The binder covers a stretch of exposed β-strands, rich in serine, threonine and asparagine, on CsgH, the curli-like amyloid fiber formation chaperone from Maribacter. It is an 87-residue minibinder whose fifth and sixth strands each pair with a target strand through backbone hydrogen bonds. All structures and binding effects described here are computed, not measured.

Target sequence: MPQKLYVLSLLLFSLNFGTAQENDNITTDIELKTQQNNLVSISGVCHNNSSEIQNLNYSLNVQKISNTGSKSNNSQSGTFTIKPNENKTLSTTTINFEAKDQTRVVLTVFNSMKIQVAQQQKLLTIKDIIKN

Starting binder sequence: MSILDDLDVEVRLTDADGNDLSLDNVKLTVSEDDDGTVTIDEEGKDAKVSDSAKNLELTVKEPGLILVASQPVEPISGIRPRFIISL

In silico complex, binder last:
């Protein structure tokens, strides 16, 4: 049996069993947009891959550490409703960014029972900011 | 609107075009703990909040730091903003 046929079968199987895959019902992403004056916008995004409307909670945490010890930590959180196949922007954090700064971004999504259903992390440096 | 004397924090309610809307019908609670962590909670919006409201935005400026946090405004059952800032 050719190897390509096995790969195709696994992909189709995954699509057919979306509710059986622990984290595929709800997916999330962290989007970056570079702005003028050394600013970057960091957006939390959620996609509902299920066939049902979902009521969820999220937390978007942004921690910046400068090379000389200046730190900032901020969180945005809330509840939201998301329709089947909807892609929703949850919140946006815009920060200044300097050459040796490091920024950790954590986006976590929870269901109505406070169980984590999705998470994404990014560690950002100036190289990641410049590409956007 | 400036919330704290020692921290340059402004809160804005804006429409889709970024124009300022009145905050009179949005109740915000600001607290600061002993280590300087600031929490801003949206406690509720009454029915008079403008239908054109789109975002609740918080801006923090300190030396070496620019921070703007923005959350979409949803119907009453939607997103409730909470901002937590630690410097």
């Amino acid at each position: 049996m050719p190897q390509k046929l096995y790969v195709l079968s696994l992909l189709l199987f995954s699509l057919n069993f979306g509710t059986a895959q622990e984290n595929d019902n709800i997916t999330t992403d962290i989007e970056l947009k570079t702005q003028q004056n050394n600013l970057v916008s960091i957006s939390g995004v959620c996609h509902n891959n299920s066939s049902e409307i979902q009521n969820l909670n999220y937390s978007l945490n942004v921690q910046k550490i400068s090379n000389t010890g200046s730190k900032s930590n901020n969180s945005q959180s809330g509840t939201f409703t998301i329709k089947p196949n909807e892609n929703k922007t949850l919140s946006t954090t815009t920060i200044n960014f300097e050459a040796k700064d490091q920024t950790r971004v954590v986006l976590t999504v929870f269901n109505s029972m406070k169980i984590q259903v999705a998470q994404q992390q990014k560690l950002l440096t100036i190289k990641d900011i410049i590409k956007n | 609107m400036s919330i704290l004397d020692d921290l340059d924090v402004e809160v804005r309610l804006t429409d889709a075009d970024g124009n300022d809307l009145s905050l009179d019908n949005v109740k915000l609670t600001v607290s600061e703990d002993d280590d300087g962590t600031v929490t801003i909670d949206e406690e509720g919006k009454d029915a008079k909040v403008s239908d054109s409201a789109k975002n609740l935005e918080l801006t923090v400026k300190e030396p070496g730091l620019i921070l703007v946090a923005s959350q979409p405004v949803e119907p009453i059952s939607g997103i409730r903003p909470r901002f937590i800032i630690s410097l």

Each step mutates the parent, meaning the best binder so far.

The first step combines Ile66→Thr, Ser70→Asp and Gly78→Ile. On the binder's fifth strand, Ile66 rests against target Leu39 and Asn96, and Ser70 pairs with target Thr92; loop residue Gly78 has no steady contact. The variant's predicted grip loosens sharply. No reliable bound arrangement emerges, so contacts cannot show which mutation is responsible.

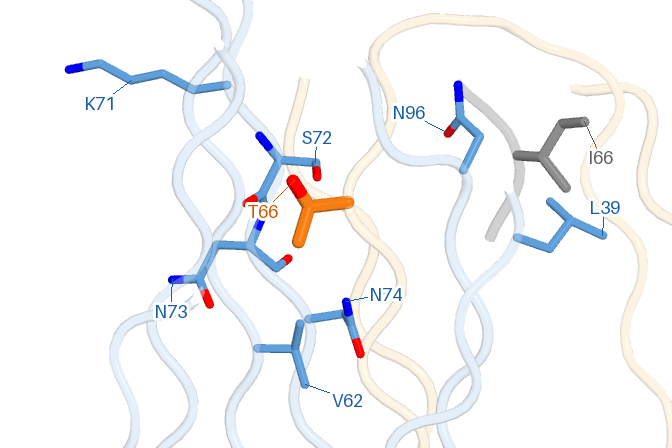
Ile66→Thr overlaid on the parent's pose, with the old side chain gray, the new one orange, and target residues including Leu39 and Asn96 blue. The close-ups each come from a single predicted structure, whose polar contacts are dashed; some don't hold up in repeat predictions, and the text doesn't count them.

The next step makes Glu42→Leu, Gln71→Ile and Pro81→Ser. Glu42 is off the interface, fifth-strand Gln71 hydrogen-bonds to target Tyr58 and Gln76, and sixth-strand Pro81 grazes target Ser77. Given these mutations, binding is expected to improve, and the variant becomes the parent. Ile71 lies against target Gln76, and Ser81 hydrogen-bonds to it. The binder shifts, losing a salt bridge to target Lys88 but gaining packing there and on target Tyr58 and Ile95. Removing proline may let the strand settle better, though no mutation is isolated.

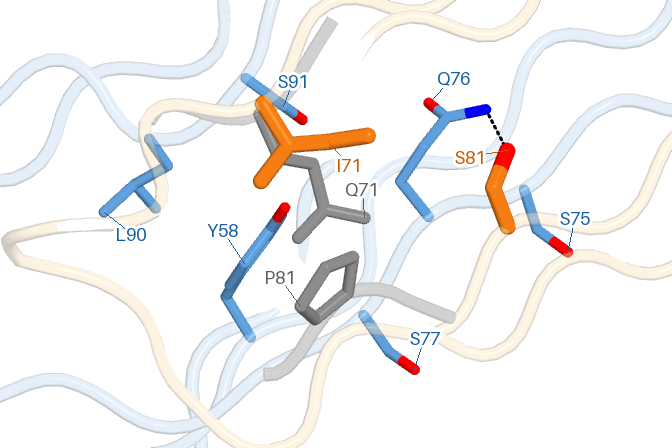
Gln71→Ile and Pro81→Ser with target Tyr58, Gln76 and Ser77.

Ile66→Thr now comes with Ala69→Ser and Ile76→Val. Ile66 touches target Leu39 and Asn96, fifth-strand Ala69 meets target Gln76, and loop residue Ile76 covers target Tyr58, Gly78 and Leu90. For this trio, predicted binding is lower. Thr66 keeps its contacts and Ser69 adds a hydrogen bond to target Gln76, but Val76 only brushes target Thr79. The cost may lie in lost loop packing or in a polar group at position 69.

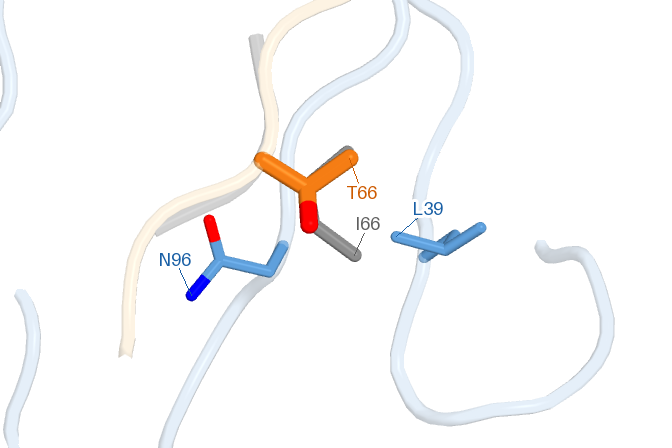
Ile66→Thr beside target Leu39 and Asn96.

Ile66→Thr is then made alone, at the same contact with target Leu39 and Asn96. Relative to the parent, it is predicted to bind about the same, and it is not kept. Threonine, β-branched like isoleucine, preserves the packing on target Leu39 and the backbone bonds to target Asn96. The earlier losses therefore probably involve its companion mutations.

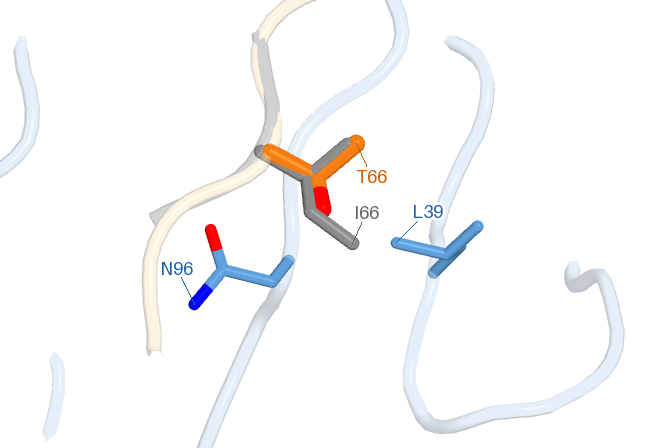
Ile66→Thr with target Leu39 and Asn96.

Ala69→Leu, Gly78→Lys and Arg82→Asn follow. Ala69 sits against target Gln76, binder Gly78 skims target Ser77 and Gly78, and sixth-strand Arg82 pairs with target Ser75. Carrying these, the binder forms a far weaker modelled interaction than the parent. Leu69 also reaches target Thr93 and Asn82 keeps the pairing, but packing on target Tyr58, Lys88 and Ile95 disappears elsewhere. Bulk at position 69 may push the surfaces apart.

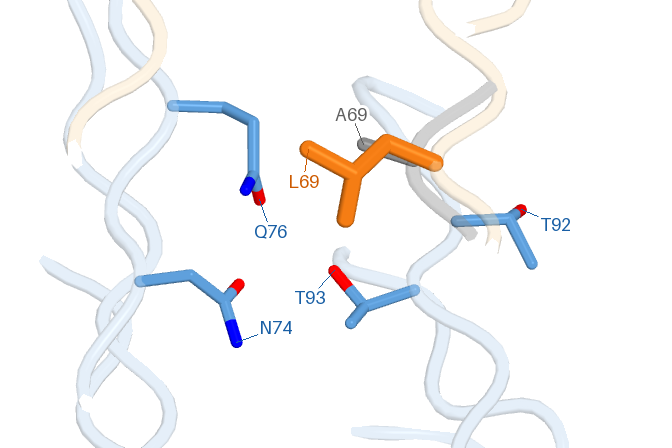
Ala69→Leu among target Asn74, Gln76, Thr92 and Thr93.

Another step joins Ala69→Ser, facing target Gln76, to Arg82→Ser and Ser86→Tyr, where the sixth strand pairs with target Ser75 and Lys71. The computed call on binding is strongly unfavorable. Ser69 hydrogen-bonds to target Gln76 and Thr93, and Tyr86 lies on target Lys71 and Asn73. However, both backbone pairings vanish, as does binder Ser81's bond to target Gln76. The new side-chain contacts apparently cannot replace them.

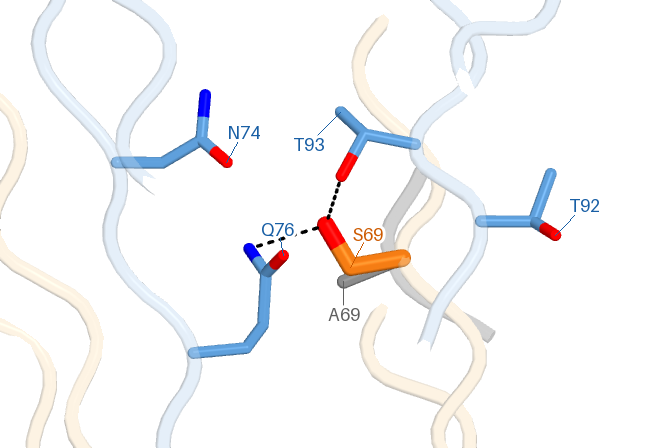
Ala69→Ser near target Gln76 and Thr93.

Next are Leu67→Asp, Pro72→Asn and Ile84→Tyr. On the fifth strand, Leu67 contacts target Asn74 and Ile95, and Pro72 contacts target Leu90; on the sixth, Ile84 pairs with target Asn73. The modelled grip loosens. Asp67 hydrogen-bonds to target Ser72 and Asn74, Asn72 hardly reaches target Leu90, and Tyr84 stays paired. Giving up nonpolar packing on target Ile95 and Leu90 is a plausible cause.

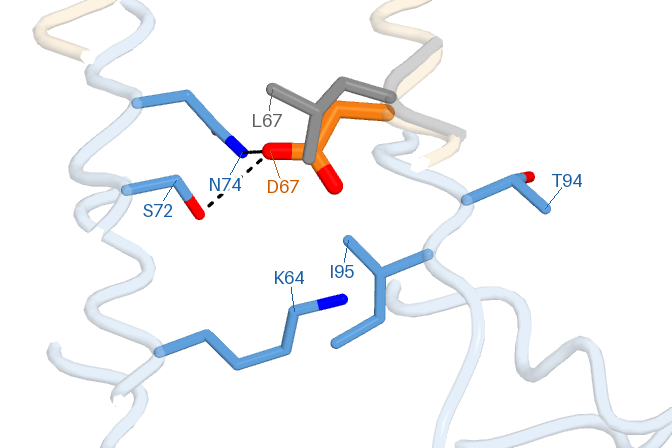
Leu67→Asp with target Ser72, Asn74 and Ile95.

Gly64→Asn, Ile66→Gln and Ser81→Tyr are made together. Loop residue Gly64 and Ile66 both form backbone bonds with target Asn96, while Ser81 hydrogen-bonds to target Gln76. Given these changes, expected binding is greatly diminished. Asn64 and Gln66 retain only glancing contacts, and Tyr81 leans on target Gln76 as binder Ala69 and Ile71 leave it. The start of the fifth strand seems to lose its anchor.

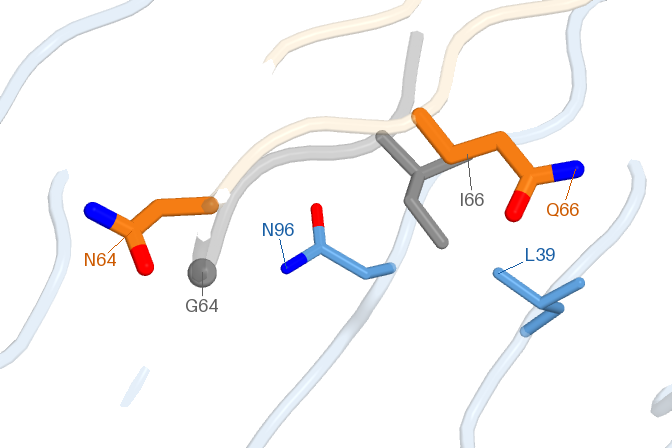
Ile66→Gln and Gly64→Asn beside target Leu39 and Asn96.

In the step with Ser52→Asp, Leu58→Val and Leu87→Asn, the first two sites have no steady target contact, and C-terminal Leu87 just brushes target Ser70. For this set, predicted binding is higher, and all three mutations pass into the parent. Asn87 lightly touches target Gly69 and Ser70, while binder Leu67 leaves target Asn74. These contacts do not explain the gain.

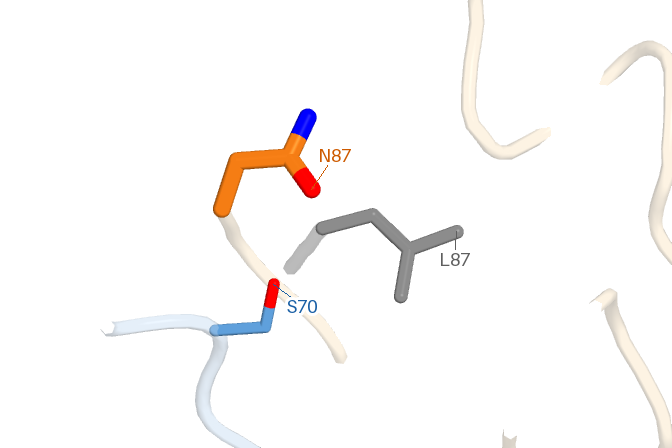
Leu87→Asn next to target Ser70.

Ile76→Lys, Ser77→Ala and Ser81→Phe come next. In this parent, binder loop residues Ile76 and Ser77 only skim the target around Thr79, and Ser81 hydrogen-bonds to target Gln76. Relative to the parent, the variant is predicted to bind about equally and is set aside. Lys76 has no steady partner, Ala77 meets target Thr79, and Phe81 rests on target Gln76. New packing may offset the lost hydrogen bond.

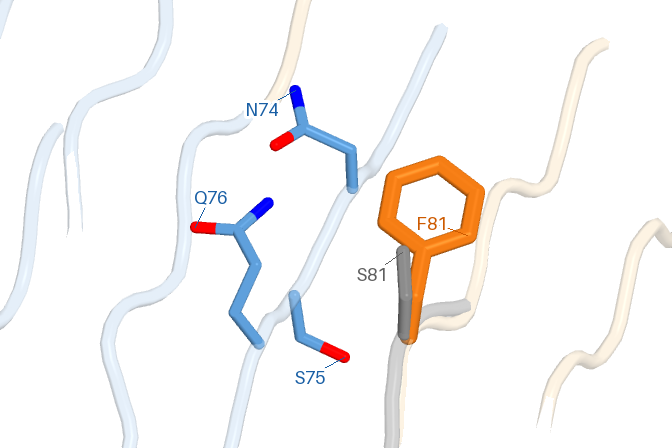
Ser81→Phe with target Asn74, Ser75 and Gln76.

Val68→Pro changes a fifth-strand residue whose backbone pairs with target Thr94. Carrying it, the binder forms a much weaker predicted interaction, and no dependable pose is found. Proline lacks the amide hydrogen used in strand pairing and fits poorly within a β-strand, so it probably breaks the shared sheet.

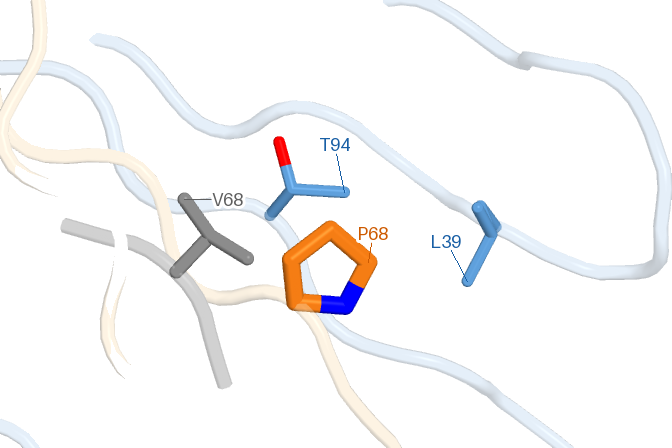
Val68→Pro near target Leu39 and Thr94.

The following step makes Ile66→Met, Arg80→Lys and Phe83→Tyr. Ile66 touches target Leu39 and Asn96; on the sixth strand, Arg80 pairs with target Ser77 and Phe83 lies against target Asn74. The computed verdict on binding is unfavorable. All those contacts persist, and Tyr83 adds a hydrogen bond to target Gln76, so the contacts leave the loss unexplained. Methionine's lack of β-branching is one possibility.

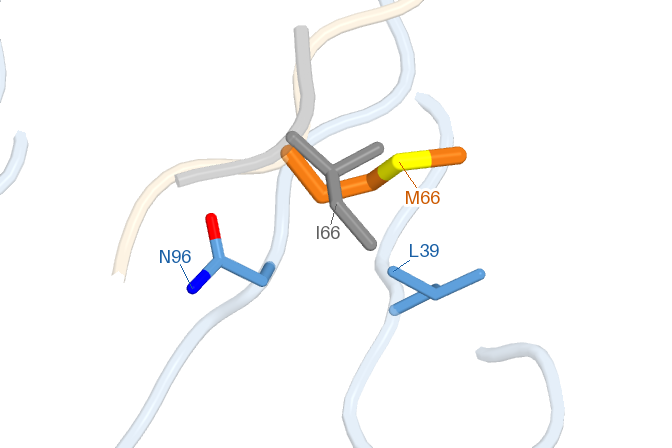
Ile66→Met beside target Leu39 and Asn96.

Leu67→Asn, Ser81→Gln and Ser86→Gln alter residues that respectively pack against target Ile95, hydrogen-bond to target Gln76 and pair with target Lys71. The variant's predicted grip slackens. Both glutamines keep the existing bonds and add contacts, while Asn67 leaves target Ile95 to hydrogen-bond with target Asn74. As with aspartate, a polar residue at position 67 seems a poor trade for hydrophobic contact.

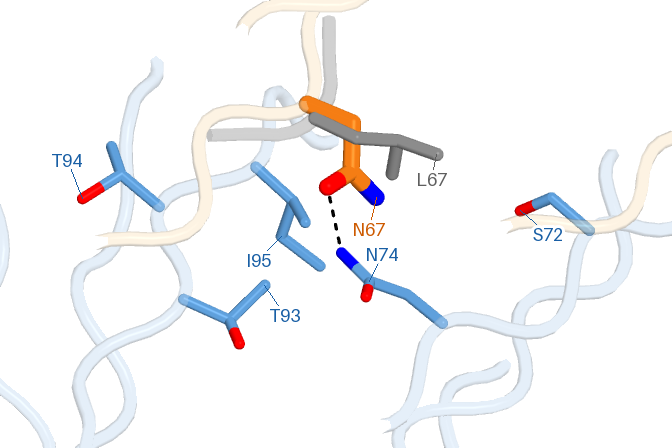
Leu67→Asn among target Ser72, Asn74 and Ile95.

Leu67→Ile, made alone, reshapes the same side chain facing target Ile95. Given this mutation, binding is expected to improve, and it joins the parent. Ile67 contacts both target Asn74 and Ile95, and binder Ile71 gains contact with target Ser91. Isoleucine probably helps by staying hydrophobic while its β-branch favors the extended strand.

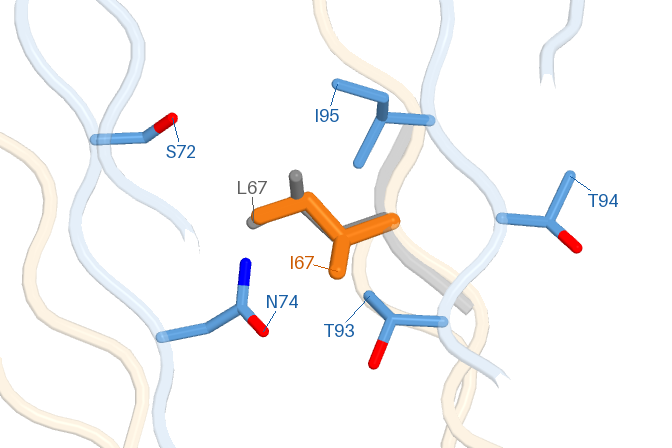
Leu67→Ile with target Asn74, Thr93 and Ile95.

Val68→Ile enlarges the residue paired with target Thr94. For this mutation, predicted binding is about steady, and the parent stays. The pairing survives, although binder Ile71 slips off target Ser91. Position 68 appears to work through its backbone, which either β-branched residue supports.

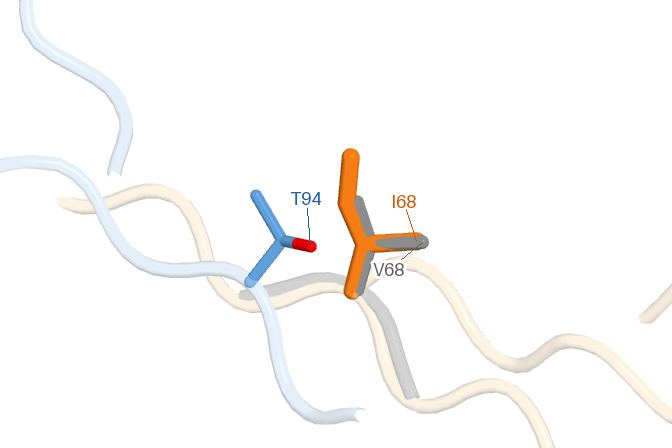
Val68→Ile next to target Thr94.

Ala69→Leu is now made alone, where alanine meets target Gln76. Relative to the parent, it is predicted to bind worse. Leu69 still touches target Gln76, but binder Ser81 loses its hydrogen bond there, and packing on target Phe80 and Ser91 goes too. This suggests the site has too little room for leucine.

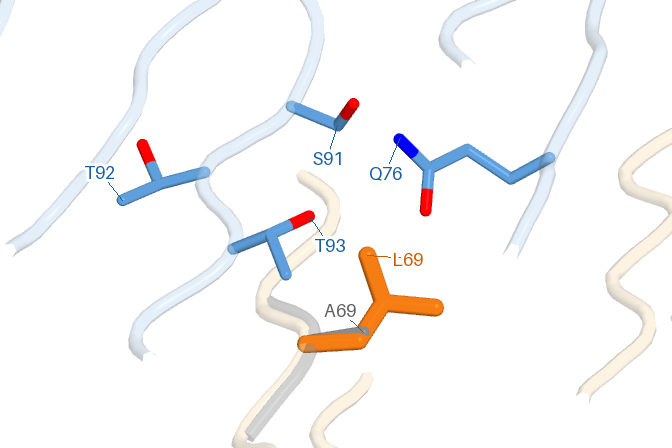
Ala69→Leu with target Gln76, Ser91 and Thr93.

Ile3→Leu, Ile66→Thr and Gly78→Ile are combined. Ile3 is off the interface, Ile66 contacts target Leu39 and Asn96, and binder Gly78 grazes target Ser77 and Gly78. Carrying these, the binder forms a weaker modelled interaction. Thr66 holds its contacts, Ile78 pairs with target Thr79, and binder Glu74 forms a salt bridge to target Lys88, but packing on target Ser72, Lys88 and Ser91 is lost. Since Thr66 alone is neutral in an earlier parent, replacing the flexible loop glycine is the likelier cause.

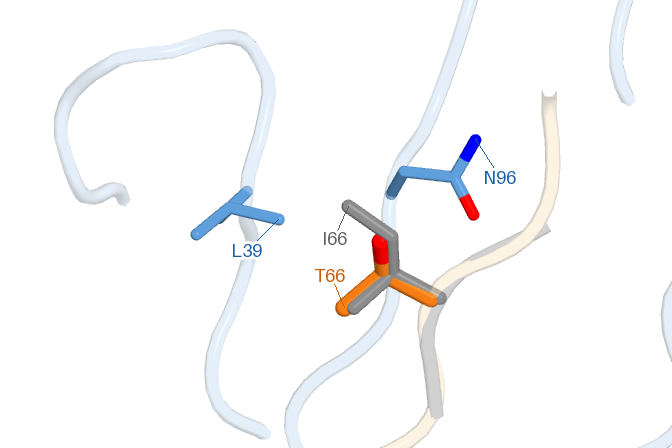
Ile66→Thr near target Leu39 and Asn96.

Leu65→Phe, Ile66→Arg and Ile76→Arg replace three aliphatic side chains. Leu65 meets target Ser72, Ile66 meets target Leu39 and Asn96, and Ile76 here covers target Tyr58, Gly78, Phe80 and Leu90. The computed call on binding is unfavorable. All that packing disappears, though Arg66 keeps its backbone bonds to target Asn96. Long, charged arginines probably suit these largely nonpolar patches poorly, and Phe65 may add to the loss.

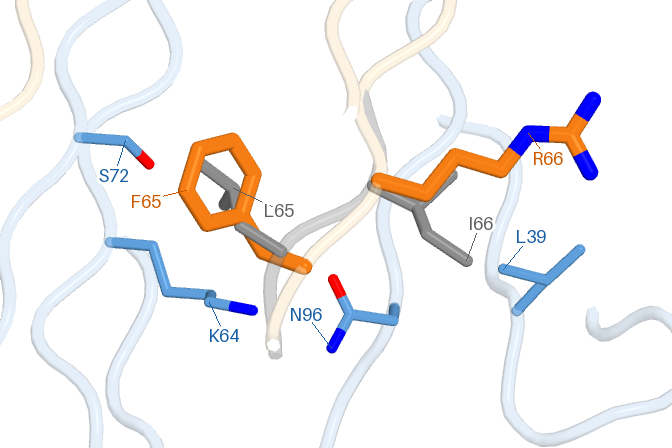
Ile66→Arg and Leu65→Phe with target Leu39, Lys64, Ser72 and Asn96.

Ile66→Thr, Val68→Ile and Arg80→Lys change residues paired with target Asn96, Thr94 and Ser77, respectively. The predicted grip neither tightens nor loosens appreciably, and the parent is retained. Every one of these pairings remains, as does the packing on target Leu39, consistent with conservative changes that leave the strands intact.

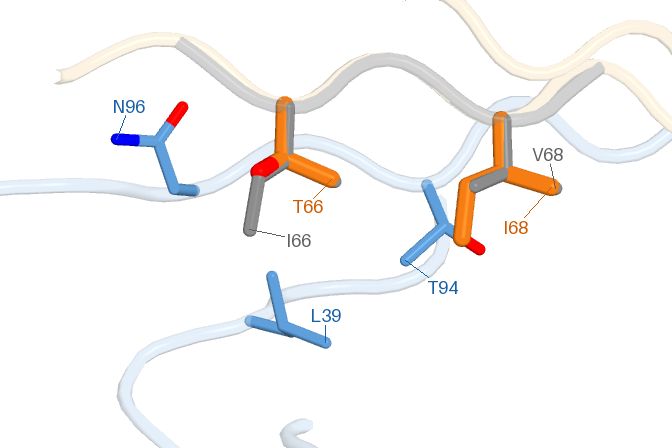
Ile66→Thr and Val68→Ile with target Leu39, Thr94 and Asn96.

The best design carries Glu42→Leu, Ser52→Asp, Leu58→Val, Leu67→Ile, Gln71→Ile, Pro81→Ser and Leu87→Asn. It is predicted to bind far better than the start, with a confidently modelled interface.

Final binder sequence: MSILDDLDVEVRLTDADGNDLSLDNVKLTVSEDDDGTVTIDLEGKDAKVSDDAKNLEVTVKEPGLIIVASIPVEPISGIRSRFIISN

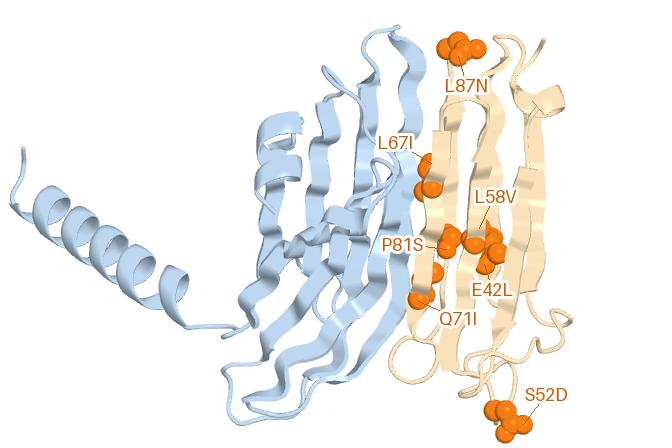
The whole final complex, with the target pale blue, the binder pale orange, and side chains that differ from the start as orange spheres.

Against this target, the predictions favor a binder that pairs backbone to backbone along two strands. Binder positions 66, 68 and 70 pair with target Asn96, Thr94 and Thr92, while positions 80, 82, 84 and 86 pair with target Ser77, Ser75, Asn73 and Lys71. β-branched side chains suit the fifth strand: isoleucine or threonine at 66 against target Leu39, isoleucine at 67 against target Asn74 and Ile95, and valine or isoleucine at 68. Position 69, facing target Gln76, does best as a small alanine.

Evidence from combined mutations is less certain. It favors Ile71, Pro72 against target Leu90, glycine at binder position 78, and serine or phenylalanine at 81 beside target Gln76. Isoleucine at 76 seems useful when the loop reaches target Tyr58 and Leu90. The predictions argue against proline within the paired stretches, bulk at 69, polar residues at 67, long side chains at 66, and extra side-chain hydrogen bonds gained at the expense of backbone pairing or nonpolar packing.